# Reading a nanobody's interface with ribosomal protein S30

The target is 30S ribosomal protein S30 from Cytophagales, possibly just one domain of it.

Target sequence: MNYTENYKGIKVDIQSVDMNVGDSVQQEVRSCLDKLLRFTPEIIWADVYFKTEGSGNTNNTVGMKLGVPGNDVFAEDNGENLVPMLKSVTDKLVRQLQKNKG

Starting nanobody: QVKLEESGGGSVQAGGSLRLSCAASGHTVSNYVMGWFRQVPGKEREGVARIRTDYGITWYADSVRDRFTISQDNAKNTVYLQMNSLKLEDTAIYYCTLSYYKYEGYWRYIRVWGQGTQVTVSS

Here is the predicted structure of the unmutated complex.
Amino acid sequence: MNYTENYKGIKVDIQSVDMNVGDSVQQEVRSCLDKLLRFTPEIIWADVYFKTEGSGNTNNTVGMKLGVPGNDVFAEDNGENLVPMLKSVTDKLVRQLQKNKG
Amino acid sequence: QVKLEESGGGSVQAGGSLRLSCAASGHTVSNYVMGWFRQVPGKEREGVARIRTDYGITWYADSVRDRFTISQDNAKNTVYLQMNSLKLEDTAIYYCTLSYYKYEGYWRYIRVWGQGTQVTVSS
């Protein structure tokens, strides 16, 4: 599926393969962006990607790419539960944004 | 063309306070970020504080968090940096900035710089 919204001036694109991303996961994406905005106010777009690997939805991938000044930043995680994986991806992105010093 | 008028710099003893102001004119963009970078001669510029004006979202460098406060007027064209509990290490040239993204087939990042304002903290 493809889902798009403008969240606090951020163009958010959510893509998923062989799954639908429900309201609770979409809300977690917004919560993650709120956290990321505390580390830089200059996020223009976010591309969020969900993929199921293997059988039975037990091996999933979540990735997020942010459009920020300079080079875009990207992180991903693998696992079973999408919300914890989004939080993990967000923490990895926070670490990258902190390295940019501003 | 966007123009930035800076004011409020000067000299102060450690522990004192200063307030910087930056007024923007000549812009028609929305969803922009204003704030300050600072530079000690011989070192790279570093971000100090910024605000995403349409949403009131603020950011602070760790070295100034809880000592500096960025705010904006109701028209969102003037921002203020209240600098409290100033330290010798805060001595620098402070540059007001205004930045935004413009779509011209790709997202183009534009940052406008002020001329800079000297802040000097002495013991």

All structures and binding outcomes here are predictions from a modeled interface, not measurements. Residues are numbered sequentially along each chain, without antibody numbering.

The starting design sits over two target loops. The binder's Asn31 and Tyr55 meet the one containing Lys8 and Gly9, while side chains from all three binding loops (CDRs) gather around the other, at Pro41 and Glu42. Each variant is made from the working design, the best so far, and compared with it.

## Arg50 to Leu

The binder's Arg50, in CDR2, packs against target Glu42, forms a salt bridge with it and hydrogen-bonds to the Gly102 backbone. Does leucine improve predicted binding?

Result: No, it is a regression. The variant has no reliable pose, probably because leucine offers neither charge nor hydrogen bonds.

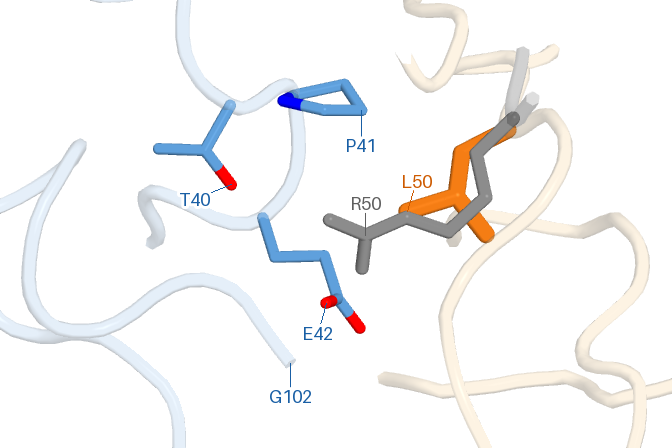
Arg50 to Leu near target Pro41, Glu42 and Gly102, with the old side chain gray, the new one orange and target residues blue. Here and below, any dashes link polar atoms that lie close in one sampled model; the discussion ignores those that don't recur across predictions.

## Ile57 to Thr

Ile57, in the binder's CDR2, rests against Leu37 on a target helix. Is threonine harmful or helpful?

Result: Very harmful, the prediction suggests, and the binder's placement becomes uncertain. Smaller, more polar threonine is presumably a poor partner for leucine.

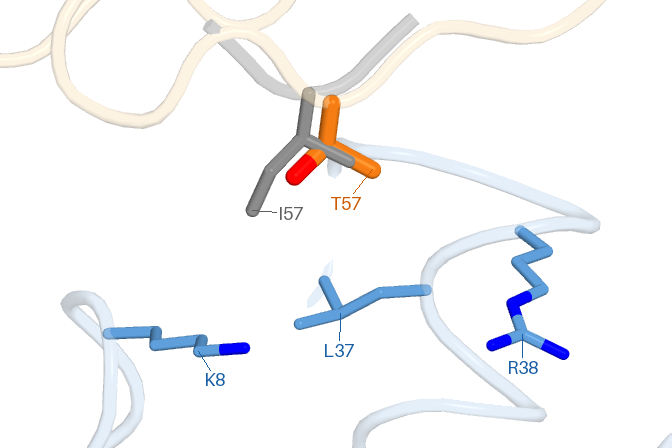
Ile57 to Thr near target Lys8, Leu37 and Arg38.

## Arg52 to His and Tyr101 to Trp

In CDR2, Arg52 hydrogen-bonds to the target backbone at Lys8, Gly9, Pro41 and Ile43, and leans on Pro41. In CDR3, Tyr101 touches target Ile44. Does predicted binding drop with both mutations?

Result: Yes, steeply, and no dependable pose emerges. Histidine may be too short to bridge the target loops, but this pair cannot separate the two effects.

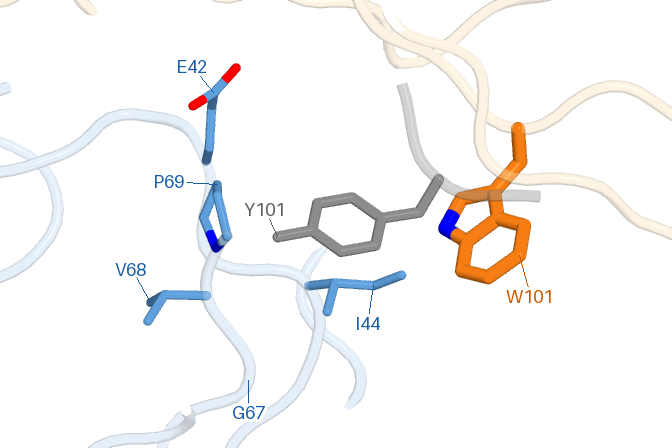
Tyr101 to Trp, overlaid on the earlier pose, near target Glu42, Ile44 and Pro69.

## Ser99 to Ala

Ser99, in CDR3, hydrogen-bonds to target Glu42. Is alanine likely to reinforce the interaction?

Result: No, predicted binding stays about the same, and we keep serine. Alanine only grazes Glu42, so the hydrogen bond seems dispensable, perhaps because the glutamate has other partners.

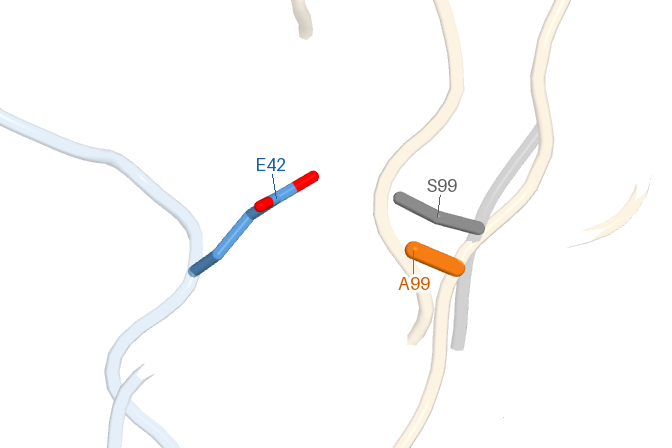
Ser99 to Ala beside target Glu42.

## Arg52 to Gln and Arg111 to Pro

Arg52 links the backbones of both target loops, while CDR3's Arg111 forms a salt bridge with target Glu42. Do these mutations weaken or strengthen the modeled association?

Result: They weaken it greatly, leaving the pose unresolved. Both remove a positive charge, and proline may also distort CDR3. Either could be responsible.

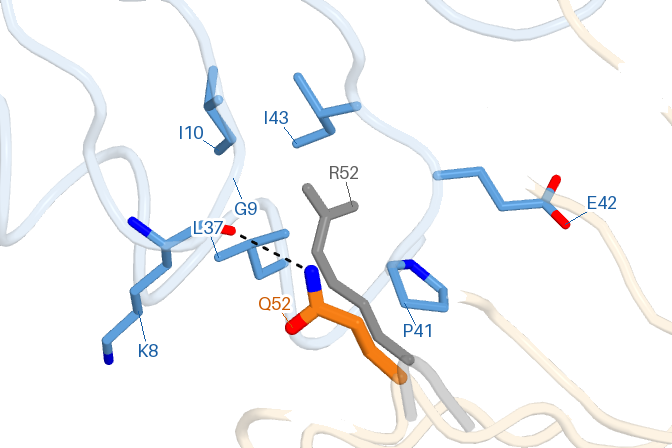
Arg52 to Gln near target Lys8, Gly9, Pro41 and Ile43.

## Ser99 to Asp

Here aspartate replaces the serine that hydrogen-bonds to target Glu42. Is that a predicted improvement?

Result: No, it is a large regression, without a trustworthy pose. Since alanine is tolerated, the likely problem is placing a negative charge beside the glutamate.

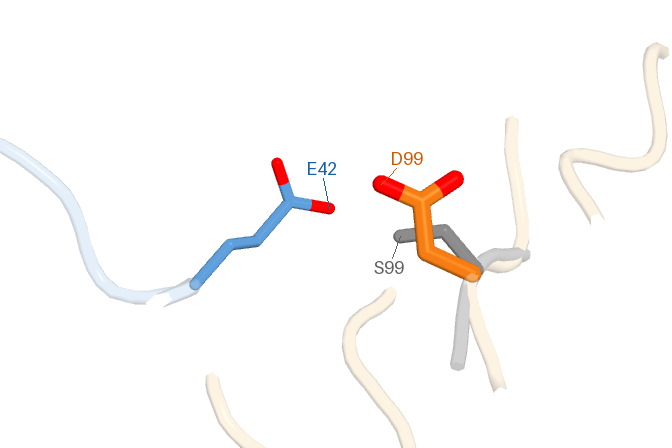
Ser99 to Asp, overlaid on the earlier pose, beside target Glu42.

## Val33 to Asn

Val33, in CDR1, nestles against target Pro41 and Glu42. Does asparagine help or harm?

Result: It is predicted to do serious harm, and the binder finds no clear position. A polar amide probably suits the proline ring less well than valine's methyl groups do.

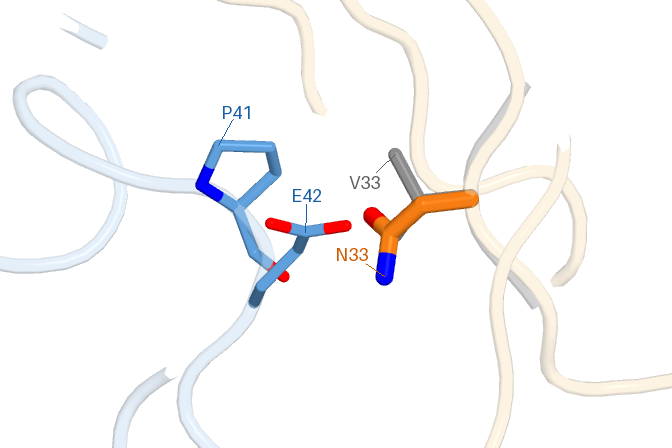
Val33 to Asn, overlaid on the earlier pose, near target Pro41 and Glu42.

## Tyr109 to Phe

Tyr109, in CDR3, hydrogen-bonds to target Glu42 and lies against Pro69. Does predicted binding go down with phenylalanine?

Result: No, it rises sharply, and this becomes the working design. Phe109 packs against both Glu42 and Pro69, and the binder's Tyr101 gains a hydrogen bond to the Glu42 backbone. Removing the hydroxyl may relieve crowding around the glutamate and let CDR3 settle.

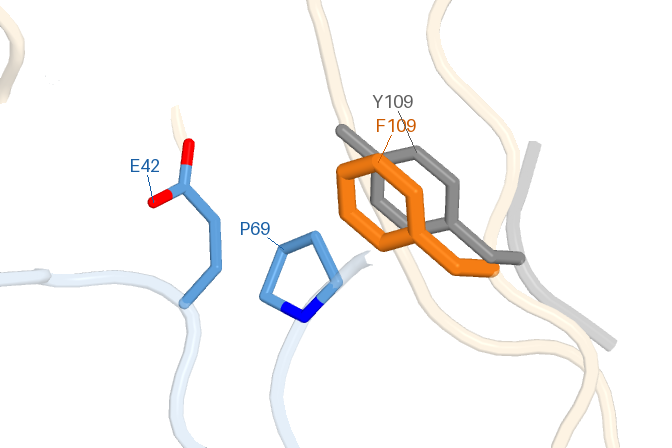
Tyr109 to Phe near target Glu42 and Pro69.

## Arg50 to Leu and Tyr101 to Trp

In the working design, Arg50 touches target Pro41 and Glu42 and keeps its salt bridge. Tyr101 bonds to the Glu42 backbone and contacts Ile44 and Val68. Is this pair likely to reinforce the interaction?

Result: No, the prediction has it badly undermined, with no settled pose. Leucine's earlier showing makes it a suspect, leaving tryptophan's effect unknown.

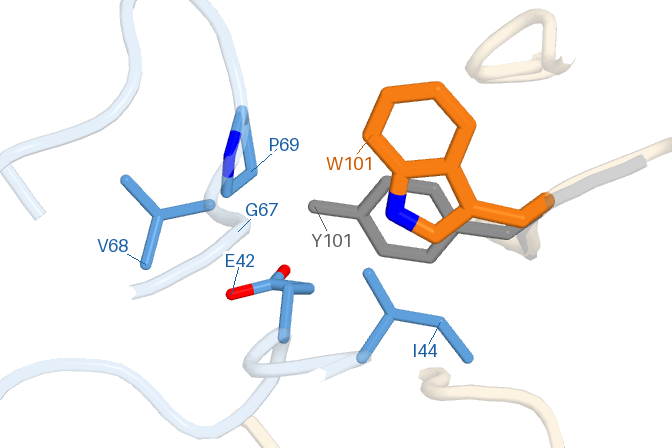
Tyr101 to Trp, overlaid on the earlier pose, near target Glu42, Ile44 and Val68.

## Arg52 to His

This time only Arg52 changes, the residue bonding to the target backbone at Lys8, Gly9, Pro41 and Ile43. Does histidine weaken or strengthen the modeled association?

Result: It weakens it severely, and the binder cannot be placed reliably. Arginine's reach and its spread of hydrogen-bond donors seem necessary for spanning both loops.

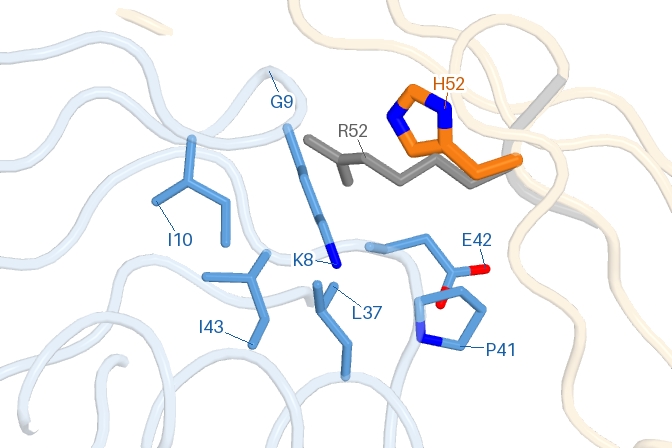
Arg52 to His, overlaid on the earlier pose, near target Lys8, Gly9, Pro41 and Ile43.

## Tyr55 to Leu and Trp107 to Tyr

CDR2's Tyr55 covers target Lys8 and Gly9 and hydrogen-bonds to the Gly9 backbone. CDR3's Trp107 lies against Ile44 and Trp45 on a target strand. Do these mutations improve predicted binding?

Result: No, they are a major regression. Tyr107 retains its position's contacts, but Leu55 reaches only Lys8, and the binder's Asn31 also loses Gly9. That points toward position 55 without proving it.

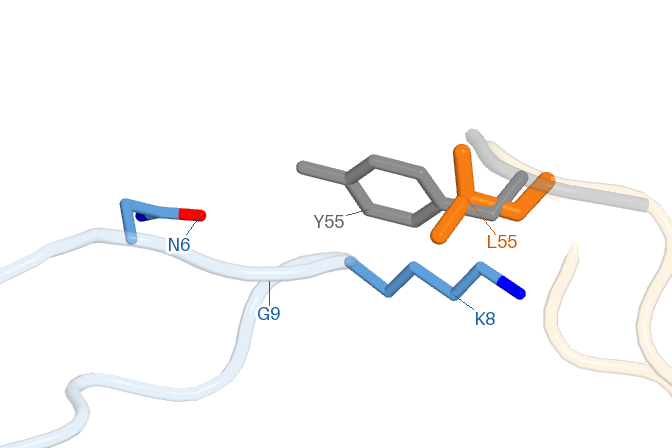
Tyr55 to Leu near target Asn6, Lys8 and Gly9.

## Arg50 to Leu, with Phe109 present

Arg50, which touches target Pro41 and pairs with Glu42, now changes alone in the working design. Is leucine harmful or helpful here?

Result: Very harmful, according to the prediction. Leu50 touches Pro41 but not Glu42, the pose shifts, and the binder's Asn31 stops packing against target Gly9. The salt bridge probably helps hold the whole nanobody in position.

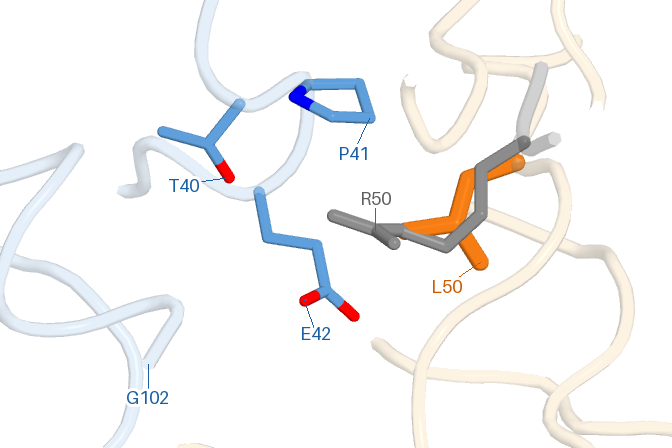
Arg50 to Leu near target Thr40, Pro41 and Glu42.

## Arg111 to Phe

Arg111 supplies CDR3's salt bridge to target Glu42. Does predicted binding fall with phenylalanine?

Result: Yes, a long way, and the pose is left in doubt. A neutral ring cannot balance the glutamate's charge, which likely explains the loss.

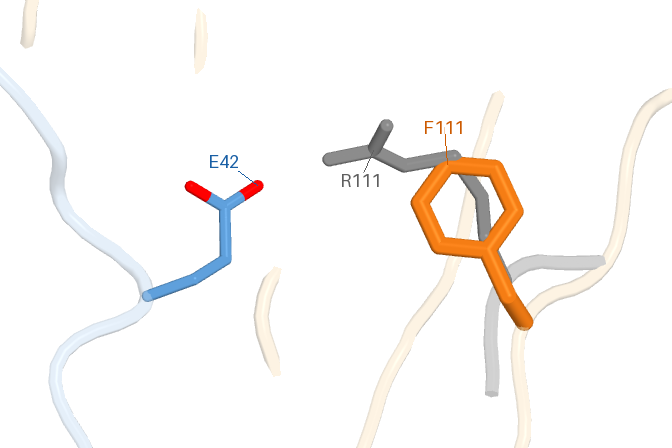
Arg111 to Phe, overlaid on the earlier pose, beside target Glu42.

## Arg50 to Ile and Arg111 to Lys

Both binder arginines form salt bridges with target Glu42. Are isoleucine and lysine likely to reinforce the interaction?

Result: No, it is predicted to suffer heavily, and no convincing pose appears. Isoleucine removes a charge while lysine keeps one. Losing Arg50 could be enough, so lysine's suitability remains open.

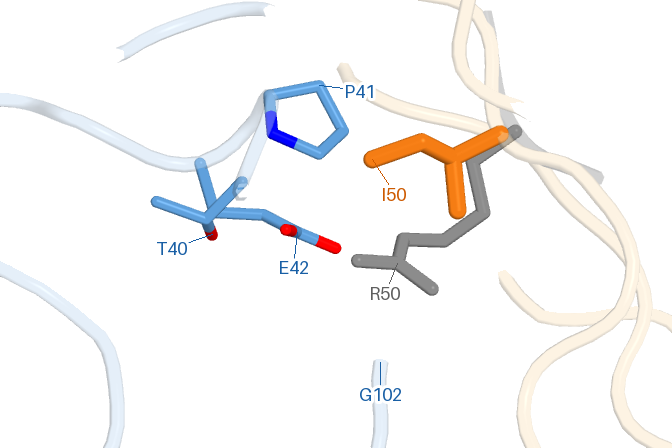
Arg50 to Ile, overlaid on the earlier pose, near target Pro41 and Glu42.

## Tyr55 to Leu

Tyr55, which covers target Lys8 and Gly9 and bonds to the latter's backbone, now changes alone. Does leucine weaken or strengthen the modeled association?

Result: It weakens it markedly. Leu55 keeps only Lys8, while the binder's Asn31 loses target Gly9 and Trp107 loses target Trp45. Tyrosine seems to steady contacts well beyond its own.

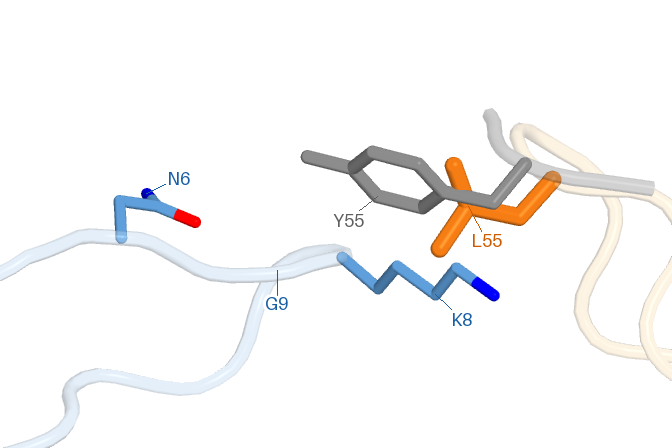
Tyr55 to Leu beside target Asn6, Lys8 and Gly9.

## Tyr55 to Ser

Serine keeps a hydroxyl but drops the ring that covers target Lys8 and Gly9. Does it improve predicted binding?

Result: No, it is a large regression. Ser55 makes no lasting target contact. The binder's Arg52 gains packing against target Pro41, but Asn31 loses target Gly9 and Trp107 loses target Ile44. Taken with leucine, this suggests the site needs both tyrosine's bulk and its far-reaching hydroxyl.

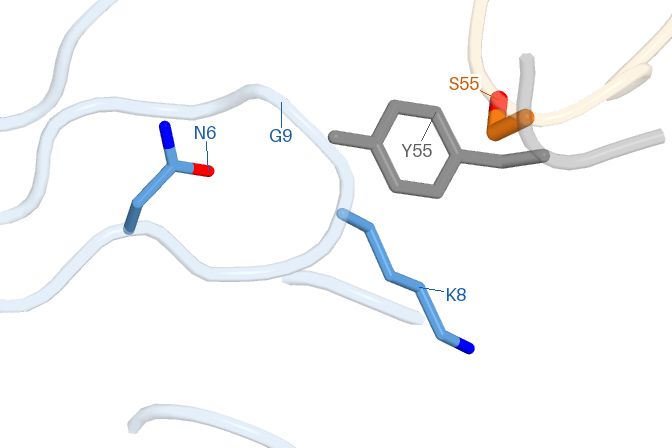
Tyr55 to Ser near target Asn6, Lys8 and Gly9.

## Val33 to Thr and Tyr101 to Asp

Val33 sits against target Pro41 and Glu42. Tyr101 contacts target Ile44 and Val68 and bonds to the Glu42 backbone. Is the pair helpful or harmful?

Result: Severely harmful in the model, with no well-defined pose. Both mutations add polarity against nonpolar surfaces, and aspartate may repel Glu42, but their shares cannot be separated.

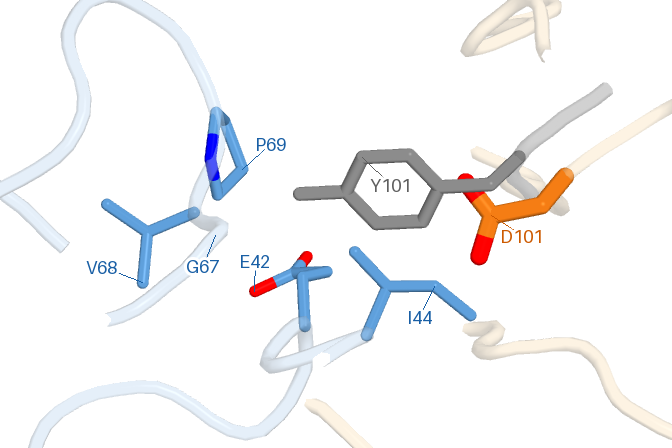
Tyr101 to Asp, overlaid on the earlier pose, near target Glu42, Ile44 and Val68.

## Thr58 to Ile and Tyr101 to Trp

Thr58, in CDR2, has no consistent target contact. Tyr101 bonds to the target's Glu42 backbone and touches Ile44 and Val68. Does predicted binding go down with these mutations?

Result: No, it goes up, and both are carried forward. Ile58 just brushes target Arg38. Trp101 keeps tyrosine's contacts and adds Gly67 and Pro69, although the binder's Asn31 stops packing against target Gly9.

The larger ring plausibly fills this patch better, but neither mutation is tested alone. The earlier Trp101 variants also lack Arg50 or Arg52, which may explain their losses.

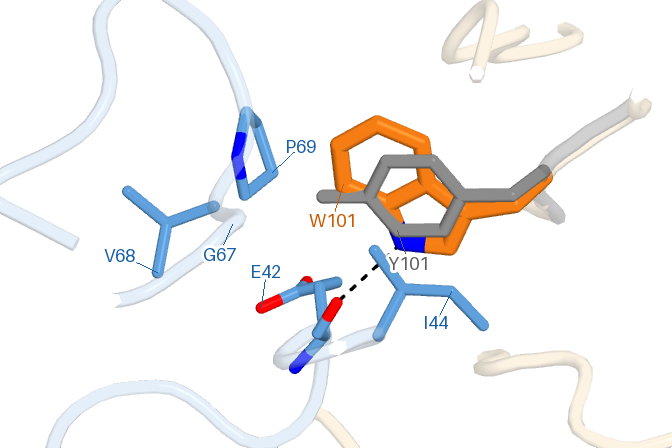
Tyr101 to Trp near target Glu42, Ile44, Gly67, Val68 and Pro69.

## The resulting design

The best design combines Thr58 to Ile, Tyr101 to Trp and Tyr109 to Phe. Its predicted binding is far better than the starting design's, with moderate confidence in the interface.

Final sequence: QVKLEESGGGSVQAGGSLRLSCAASGHTVSNYVMGWFRQVPGKEREGVARIRTDYGIIWYADSVRDRFTISQDNAKNTVYLQMNSLKLEDTAIYYCTLSYWKYEGYWRFIRVWGQGTQVTVSS

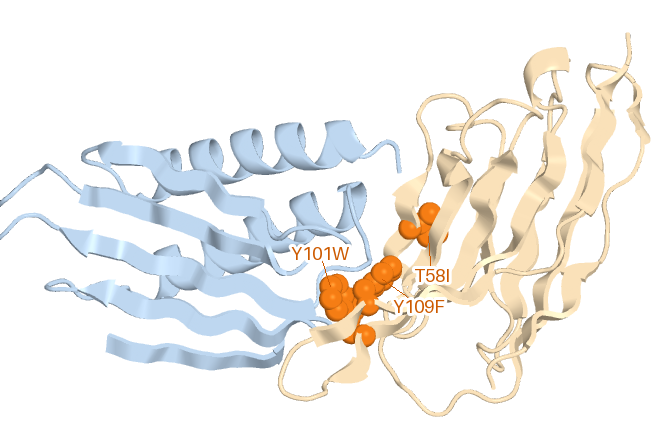
The whole final complex, with the target pale blue, the binder pale orange and the changed side chains as orange spheres.

## What this target wants from a binder

The predictions favor positive charge around target Glu42, supplied by the binder's Arg50 and Arg111. They also favor Arg52 for bridging the two target loops, and Tyr55 for covering Lys8 and Gly9.

Around this polar center, they favor nonpolar packing: Val33 against target Pro41, Ile57 against target Leu37, and phenylalanine over tyrosine at 109, beside target Pro69. Trp101, alongside Ile58, suits the target's Ile44 and Gly67 to Pro69 patch. The binder's Trp59 and Trp107 add further contacts, though neither is tested alone.

The predictions argue against replacing those arginines with neutral residues, shrinking Tyr55, making positions 33 or 57 polar, or putting an acid at 99. Not every hydrogen bond to Glu42 needs preserving: in these models, Ser99's is dispensable, and trading Tyr109's for packing brings a large gain.